# Varying a minibinder against an AsnC family protein

The starting design is a 92-residue minibinder that rests its second and third helices against a mostly helical patch of an AsnC family protein from Microbacteriaceae.

Target sequence: MEKITASGERPRGTLEQLAETAAARRELEREESTLVRRARMEGFAWQAIADALGVSRQAVHKKHGKR

Starting binder sequence: MSPEELLQKSLRELREKLRPFVAREIEAAKRKGRPSEDEFYENLGSFVAAEVSAIAEATGFSFDEVWDRASPHNKEAVARFMKFKREFDAAQ

Structure prediction before any mutation:
Amino acid sequence: MEKITASGERPRGTLEQLAETAAARRELEREESTLVRRARMEGFAWQAIADALGVSRQAVHKKHGKR
Amino acid sequence: MSPEELLQKSLRELREKLRPFVAREIEAAKRKGRPSEDEFYENLGSFVAAEVSAIAEATGFSFDEVWDRASPHNKEAVARFMKFKREFDAAQ
Repeated sequence: MEKITASGERPRGTLEQLAETAAARRELEREESTLVRRARMEGFAWQAIADALGVSRQAVHKKHGKR
Repeated sequence: MSPEELLQKSLRELREKLRPFVAREIEAAKRKGRPSEDEFYENLGSFVAAEVSAIAEATGFSFDEVWDRASPHNKEAVARFMKFKREFDAAQ
């Protein structure tokens, strides 16, 4: 049963919220890829990029490296 | 020719390829009327990755080592595009 807020607005449905979350995640993933490419073009080592992302060097290299 | 000599030759050739690449990116940005750093970095990254892969394959050096050795040339390319973008933005 859907609740009516004091403003009269309907809360967004759970699937709408999930879809919005997925879209936001995709956008952040695209921005991450863009910034990683920038960092590599600026000469930062994979370890520095990994430190900035809070992941292992192997993980960032696997996700964003070539071979 | 030694692998190191071939690497040095290939890196010089990469530098020479980057010049017309950046020129094409600048011309495309002028046609669009809106230079984009994100678009440039994506296109440059794809171009350099392909060139570095070919060099690594030809020389036997790892992708990462060739990439690191190419870094001064990549920085030059970035600097050229960013100079253009600053001038373009200032003229608007």

The binder's Y41, L44 and V48 on helix 2, with W67 and N74 on helix 3, gather around the target's M41. Nearby, binder E37 and D38 form salt bridges with target R38, and binder D68 forms one with target R40. Binder F63 and D64 reach toward the target's C-terminal end.

All structures and binding effects here come from computed predictions, not measurements. Each step mutates the parent sequence, meaning the best design so far, and is compared with it.

## 1. W67F and N74K

On helix 3, W67 lies against target R40 and M41, and N74 also touches M41. Is this pair of mutations positive, negative or null for predicted affinity?

Prediction: Negative, most likely. No reliable bound arrangement emerges, and the parent sequence stays. A smaller ring and a new charge may both suit the nonpolar methionine poorly.

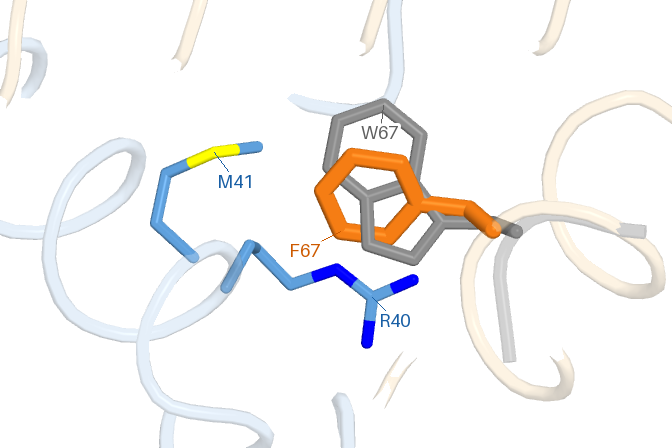
W67F beside target R40 and M41, with the old side chain gray, the new one orange and target residues blue. Throughout, dashed lines are the polar contacts of just the one model drawn; the text follows the consensus of the predictions, so the two can differ.

## 2. V52E and D64L

V52 on helix 2 has no stable target contact, while D64 on helix 3 hydrogen-bonds to target W46 and H61. What verdict describes the expected consequence for binding?

Prediction: Decline. The binder cannot be placed with confidence. Leucine's side chain cannot make the aspartate's hydrogen bonds, a plausible cause, though V52E may contribute.

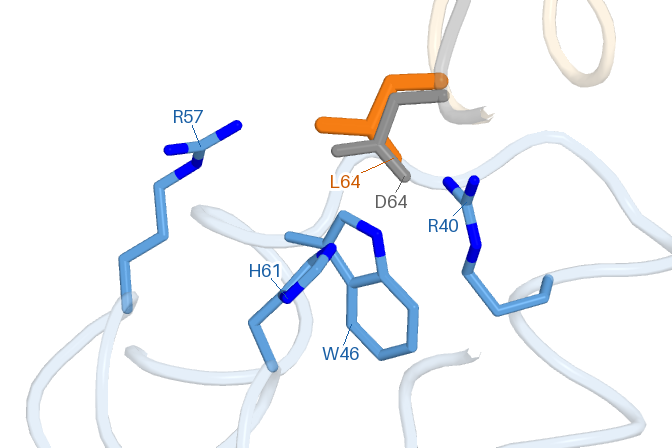
D64L overlaid on the parent's pose, with target R40, W46, R57 and H61.

## 3. D64S and N74W

Both sites are on helix 3, where D64 bonds to target W46 and H61 and N74 meets target M41. How would you describe the modelled impact on binding?

Prediction: Negative, most likely. The complex is too uncertain to show new contacts. Serine may be too short to replace aspartate, and tryptophan may crowd the methionine.

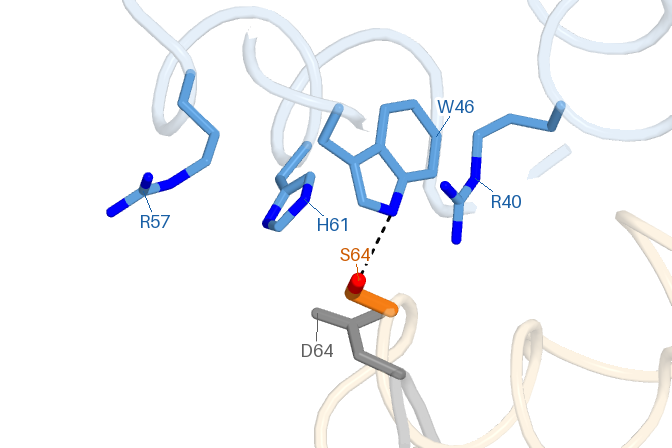
D64S with target R40, W46, R57 and H61.

## 4. D38T and W67I

D38 on helix 2 touches target T34 and pairs with target R38, while W67 covers target R40 and M41. Would this variant be expected to hold the target more firmly?

Prediction: No, less firmly. Its position on the target is unresolved. Removing a negative charge and a broad aromatic surface probably weakens two parts of the interface together.

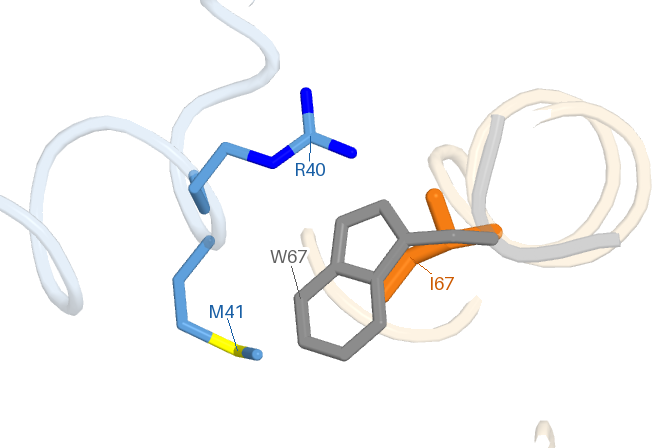
W67I overlaid on the parent's pose, with target R40 and M41.

## 5. S53E and D64H

S53 on helix 2 has no consistent partner, whereas D64 rests against target H61 and bonds to it and to target W46. Should binding be predicted to get better or worse?

Prediction: Worse, apparently. No dependable complex results. Histidine can hydrogen-bond, but its bulkier, mostly neutral ring may be a poor substitute for a small carboxylate.

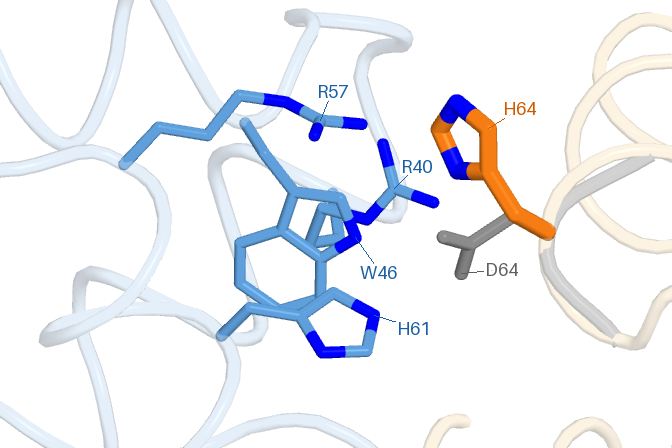
D64H overlaid on the parent's pose, with target R40, W46, R57 and H61.

## 6. Y41L and L44A

On helix 2, Y41 lies against target R38 and M41 and hydrogen-bonds to target E42. L44 also touches target M41. How do the mutations alter the modelled interaction?

Prediction: The interaction is diminished. The bound geometry is uncertain. With the ring gone and its neighbor shortened, helix 2 may fit the target less closely.

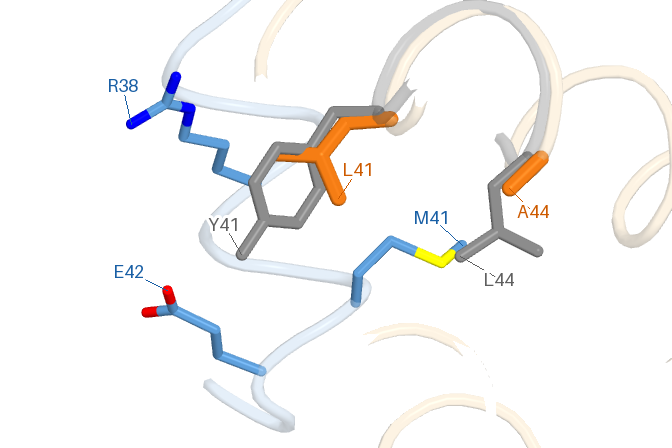
Y41L and L44A overlaid on the parent's pose, with target R38, M41 and E42.

## 7. W67Y and V78Y

W67 presses on target R40 and M41, while V78, farther along helix 3, only grazes M41. Would you rate the pair positive, negative or null for computed affinity?

Prediction: Negative, most likely. New contacts cannot be assigned reliably. Tyrosine may cover less than tryptophan at position 67, or be too large at 78.

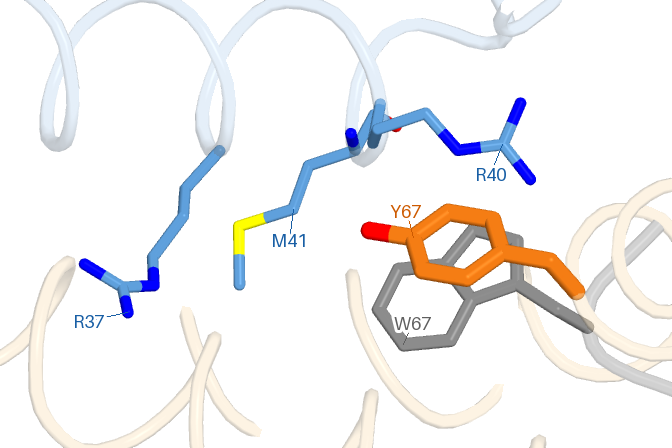
W67Y with target R37, R40 and M41.

## 8. W67Q and K75N

On helix 3, W67 sits against target R40 and M41, and K75 brushes target M41, E42 and G43. What is the expected effect on binding?

Prediction: Decline. The binder finds no convincing placement. Phenylalanine, isoleucine, tyrosine and glutamine at position 67 all accompany losses, suggesting that tryptophan's large ring matters, although each comes with a second mutation.

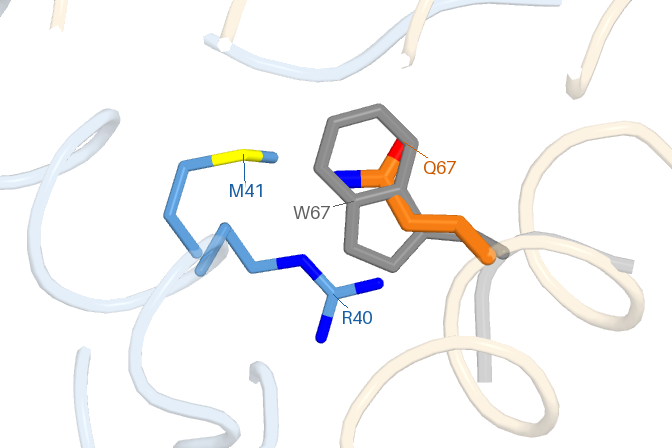
W67Q with target R40 and M41.

## 9. Y41F and L44A

Binder Y41 contacts target R38 and M41 and hydrogen-bonds to target E42, while L44, one turn along, leans on target M41. What is the predicted impact on binding?

Prediction: Positive, most likely, and by a large margin. This variant becomes the parent sequence. F41 keeps the packing on target R38 and M41 without the hydrogen bond, and A44 hardly reaches M41. Binder K75 now settles against target E42 and binder V78 against target M41, while binder D38 loses its salt bridge.

Step 6 differs only in having leucine at position 41, so phenylalanine is favored over leucine there. Keeping the ring while trimming nearby bulk may let helix 3 sit closer, but neither mutation is tested alone.

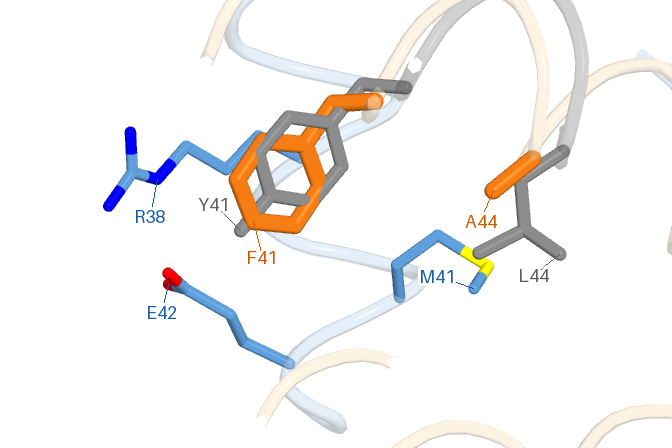
Y41F and L44A with target R38, M41 and E42.

## 10. V48I and D68E

V48 on helix 2 touches target M41, and D68 on helix 3 forms a salt bridge with target R40. With each one carbon larger, would the modelled binder hold on more firmly?

Prediction: No, less firmly. I48 only skims target M41, E68 has no lasting contact, and binder N74 loses its packing on the methionine. Side-chain size seems to matter here even when the chemistry is conserved.

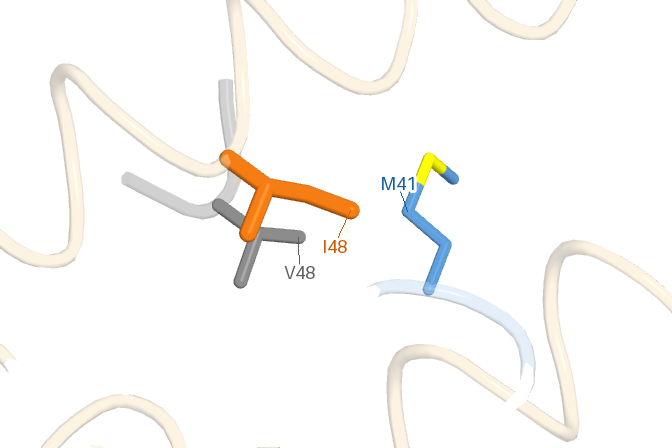
V48I with target M41.

## 11. E37I and F63M

E37 on helix 2 makes a salt bridge with target R38, and F63 on helix 3 lies along target K66. Is the variant expected to bind better or worse?

Prediction: Much worse, apparently. I37 makes only glancing contact with target R38, as does M63 with target G65 and K66. The lost charge pair and the lost flat surface against the lysine are both plausible causes.

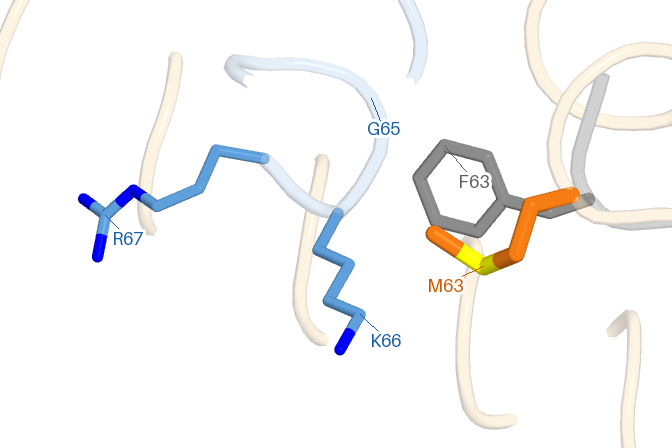
F63M with target G65, K66 and R67.

## 12. F41W and D68Q

Binder F41 fits against target R38 and M41, and binder D68 pairs with target R40. How do these mutations change the computed interaction?

Prediction: The interaction is greatly diminished. No trustworthy arrangement remains. Tryptophan may overfill the space that phenylalanine occupies, and neutral glutamine cannot form the salt bridge.

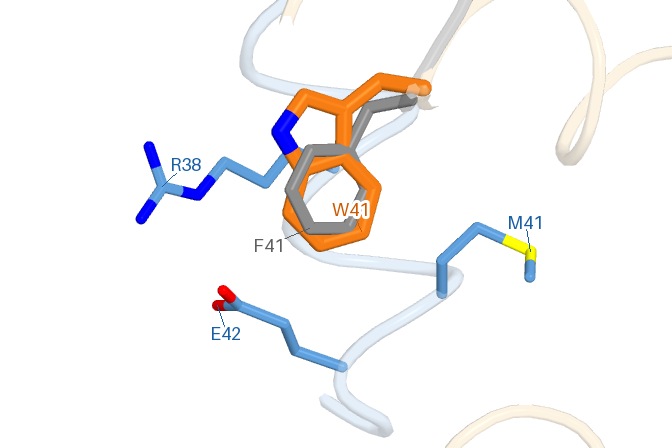
F41W with target R38, M41 and E42.

## 13. E42L and F63G

The binder's E42, on helix 2, has a backbone hydrogen bond with target R37, and F63 rests on target K66. Is the pair positive, negative or null for predicted affinity?

Prediction: Strongly negative, most likely. L42 lies against target R37, but G63 keeps no regular contact. Glycine removes the ring and may loosen helix 3, while leucine removes an acid near an arginine, so either could be responsible.

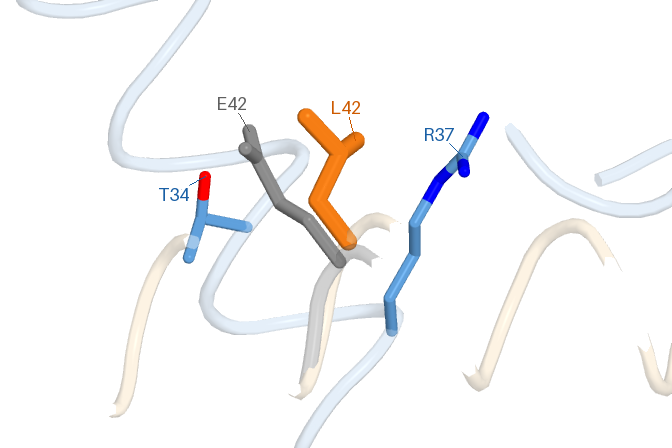
E42L with target T34 and R37.

## 14. G45Y and F63W

G45 on helix 2 scarcely meets target R37 and M41, while F63 contacts target K66. Which verdict sums up the modelled binding consequence?

Prediction: Improvement. Both mutations join the parent sequence. Y45 packs against target R37 and M41, and W63 retains the contact with target K66. Binder K75 gains contact with target G43, while binder D38 leaves target T34.

Tyrosine probably fills space that glycine leaves empty, and tryptophan preserves an aromatic face for the lysine's hydrocarbon chain. Their shares of the gain cannot be separated.

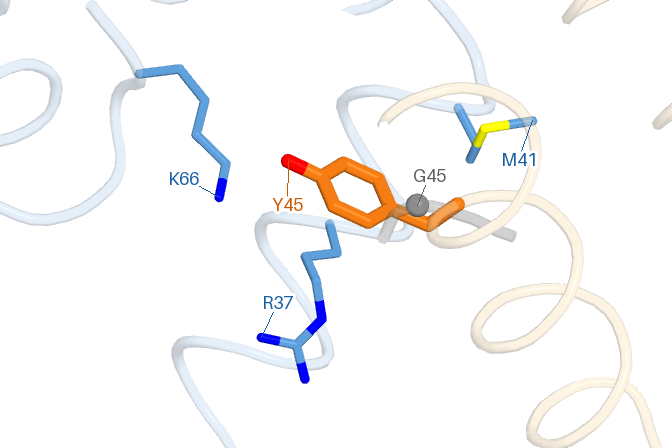
G45Y with target R37, M41 and K66.

## 15. E42R and N74F

Binder E42 now forms a salt bridge with target R37, and N74 still touches target M41. How would you describe the expected impact on binding?

Prediction: Very negative, most likely. The binder has no well-defined place on the target. The new arginine may repel target R37, and phenylalanine may crowd the methionine.

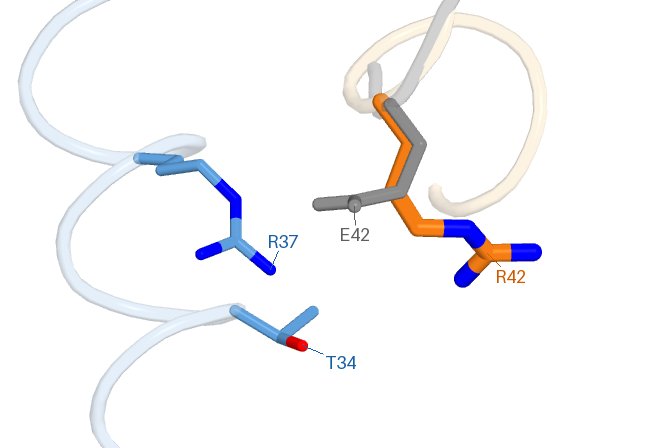
E42R overlaid on the parent's pose, with target T34 and R37.

## 16. A44Y and D64N

In this parent sequence, A44 sits snugly against target M41, and D64 touches and hydrogen-bonds to target H61. Would the mutations give a firmer predicted hold?

Prediction: No, a far weaker one. The complex is unresolved. Tyrosine may not fit in alanine's space. Asparagine keeps aspartate's shape but, like the other replacements at position 64, drops a charge that may be important.

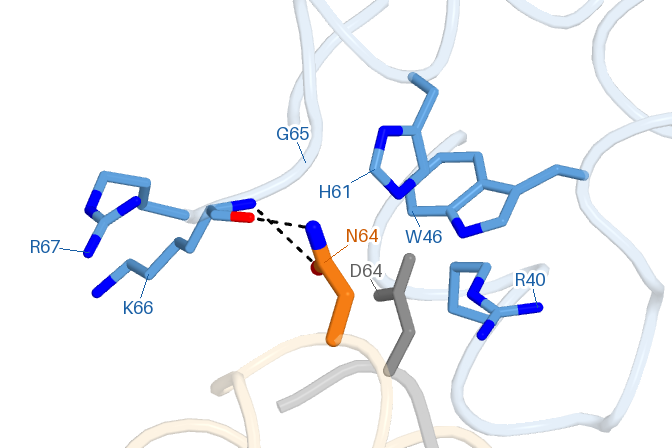
D64N with target R40, W46, H61, G65, K66 and R67.

## 17. N74F and V78I

N74 and V78, a turn apart on helix 3, both contact target M41. Would modelled binding be better or worse afterward?

Prediction: Far worse, apparently. No credible pose shows the new contacts. Both replacements are larger, so the space around the methionine may already be full. Every replacement tried at position 74 adds bulk and accompanies a loss.

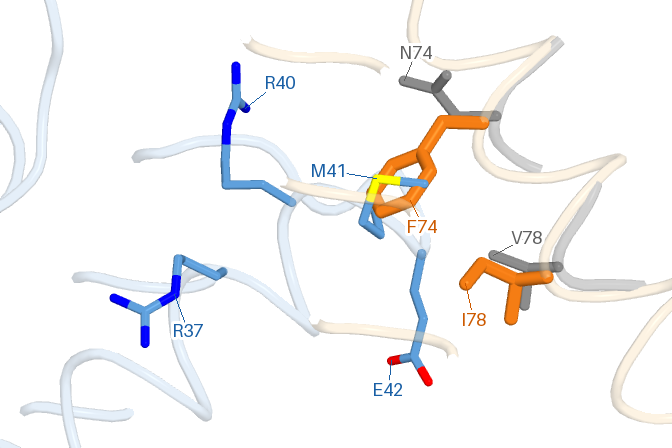
N74F and V78I overlaid on the parent's pose, with target R37, R40, M41 and E42.

## 18. D38E and A44M

On helix 2, D38 now only brushes target R38, and A44 rests on target M41. What happens to the predicted interaction?

Prediction: It is diminished, and the parent sequence stays. E38 gains a salt bridge with target R30 and packs against target T34, while M44 still meets target M41. These contacts do not explain the decline.

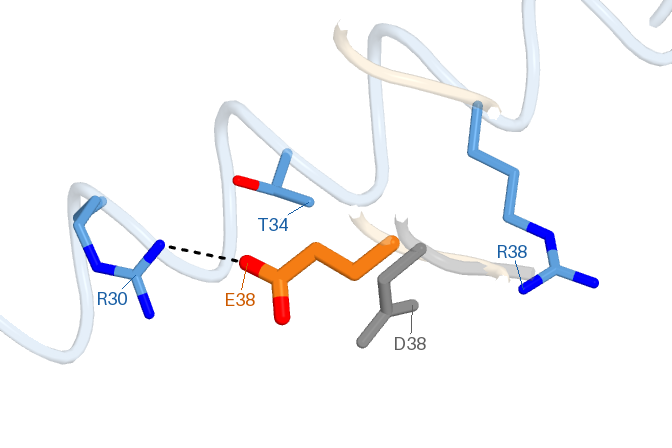
D38E with target R30, T34 and R38.

## The resulting design

The best design overall comes from step 14. It carries Y41F, L44A, G45Y and F63W, has a confidently modelled interface, and is predicted to bind far better than the start.

Final binder sequence: MSPEELLQKSLRELREKLRPFVAREIEAAKRKGRPSEDEFFENAYSFVAAEVSAIAEATGFSWDEVWDRASPHNKEAVARFMKFKREFDAAQ

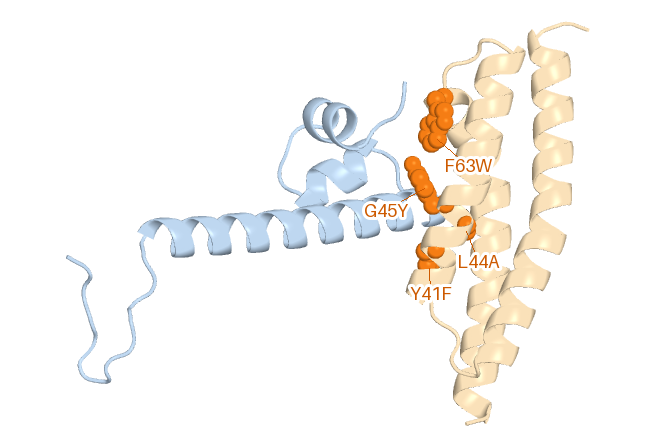
The final complex, with the target pale blue, the binder pale orange and side chains that differ from the start as orange spheres.

## What this target wants from a binder

The predictions favor a close, largely nonpolar enclosure for the target's M41. The binder supplies aromatic rings at F41, Y45 and W67, which also lie against target R38, R37 and R40 respectively, and compact side chains at A44, V48, N74 and V78.

Around that center, they favor acids facing the arginines: binder E37 for target R38, binder E42 for target R37, and binder D68 for target R40. They also favor binder D64 hydrogen-bonding to target H61, an aromatic ring at binder position 63 against target K66, and binder K75 lying along target E42 and G43.

Because the mutations come in pairs, most single-position preferences remain inferences. With that caution, the predictions argue against replacing the binder's W67 or D64, removing the ring at 41 or 63, neutralizing or reversing the acids that face arginines, and enlarging F41 or the compact residues around the target's methionine.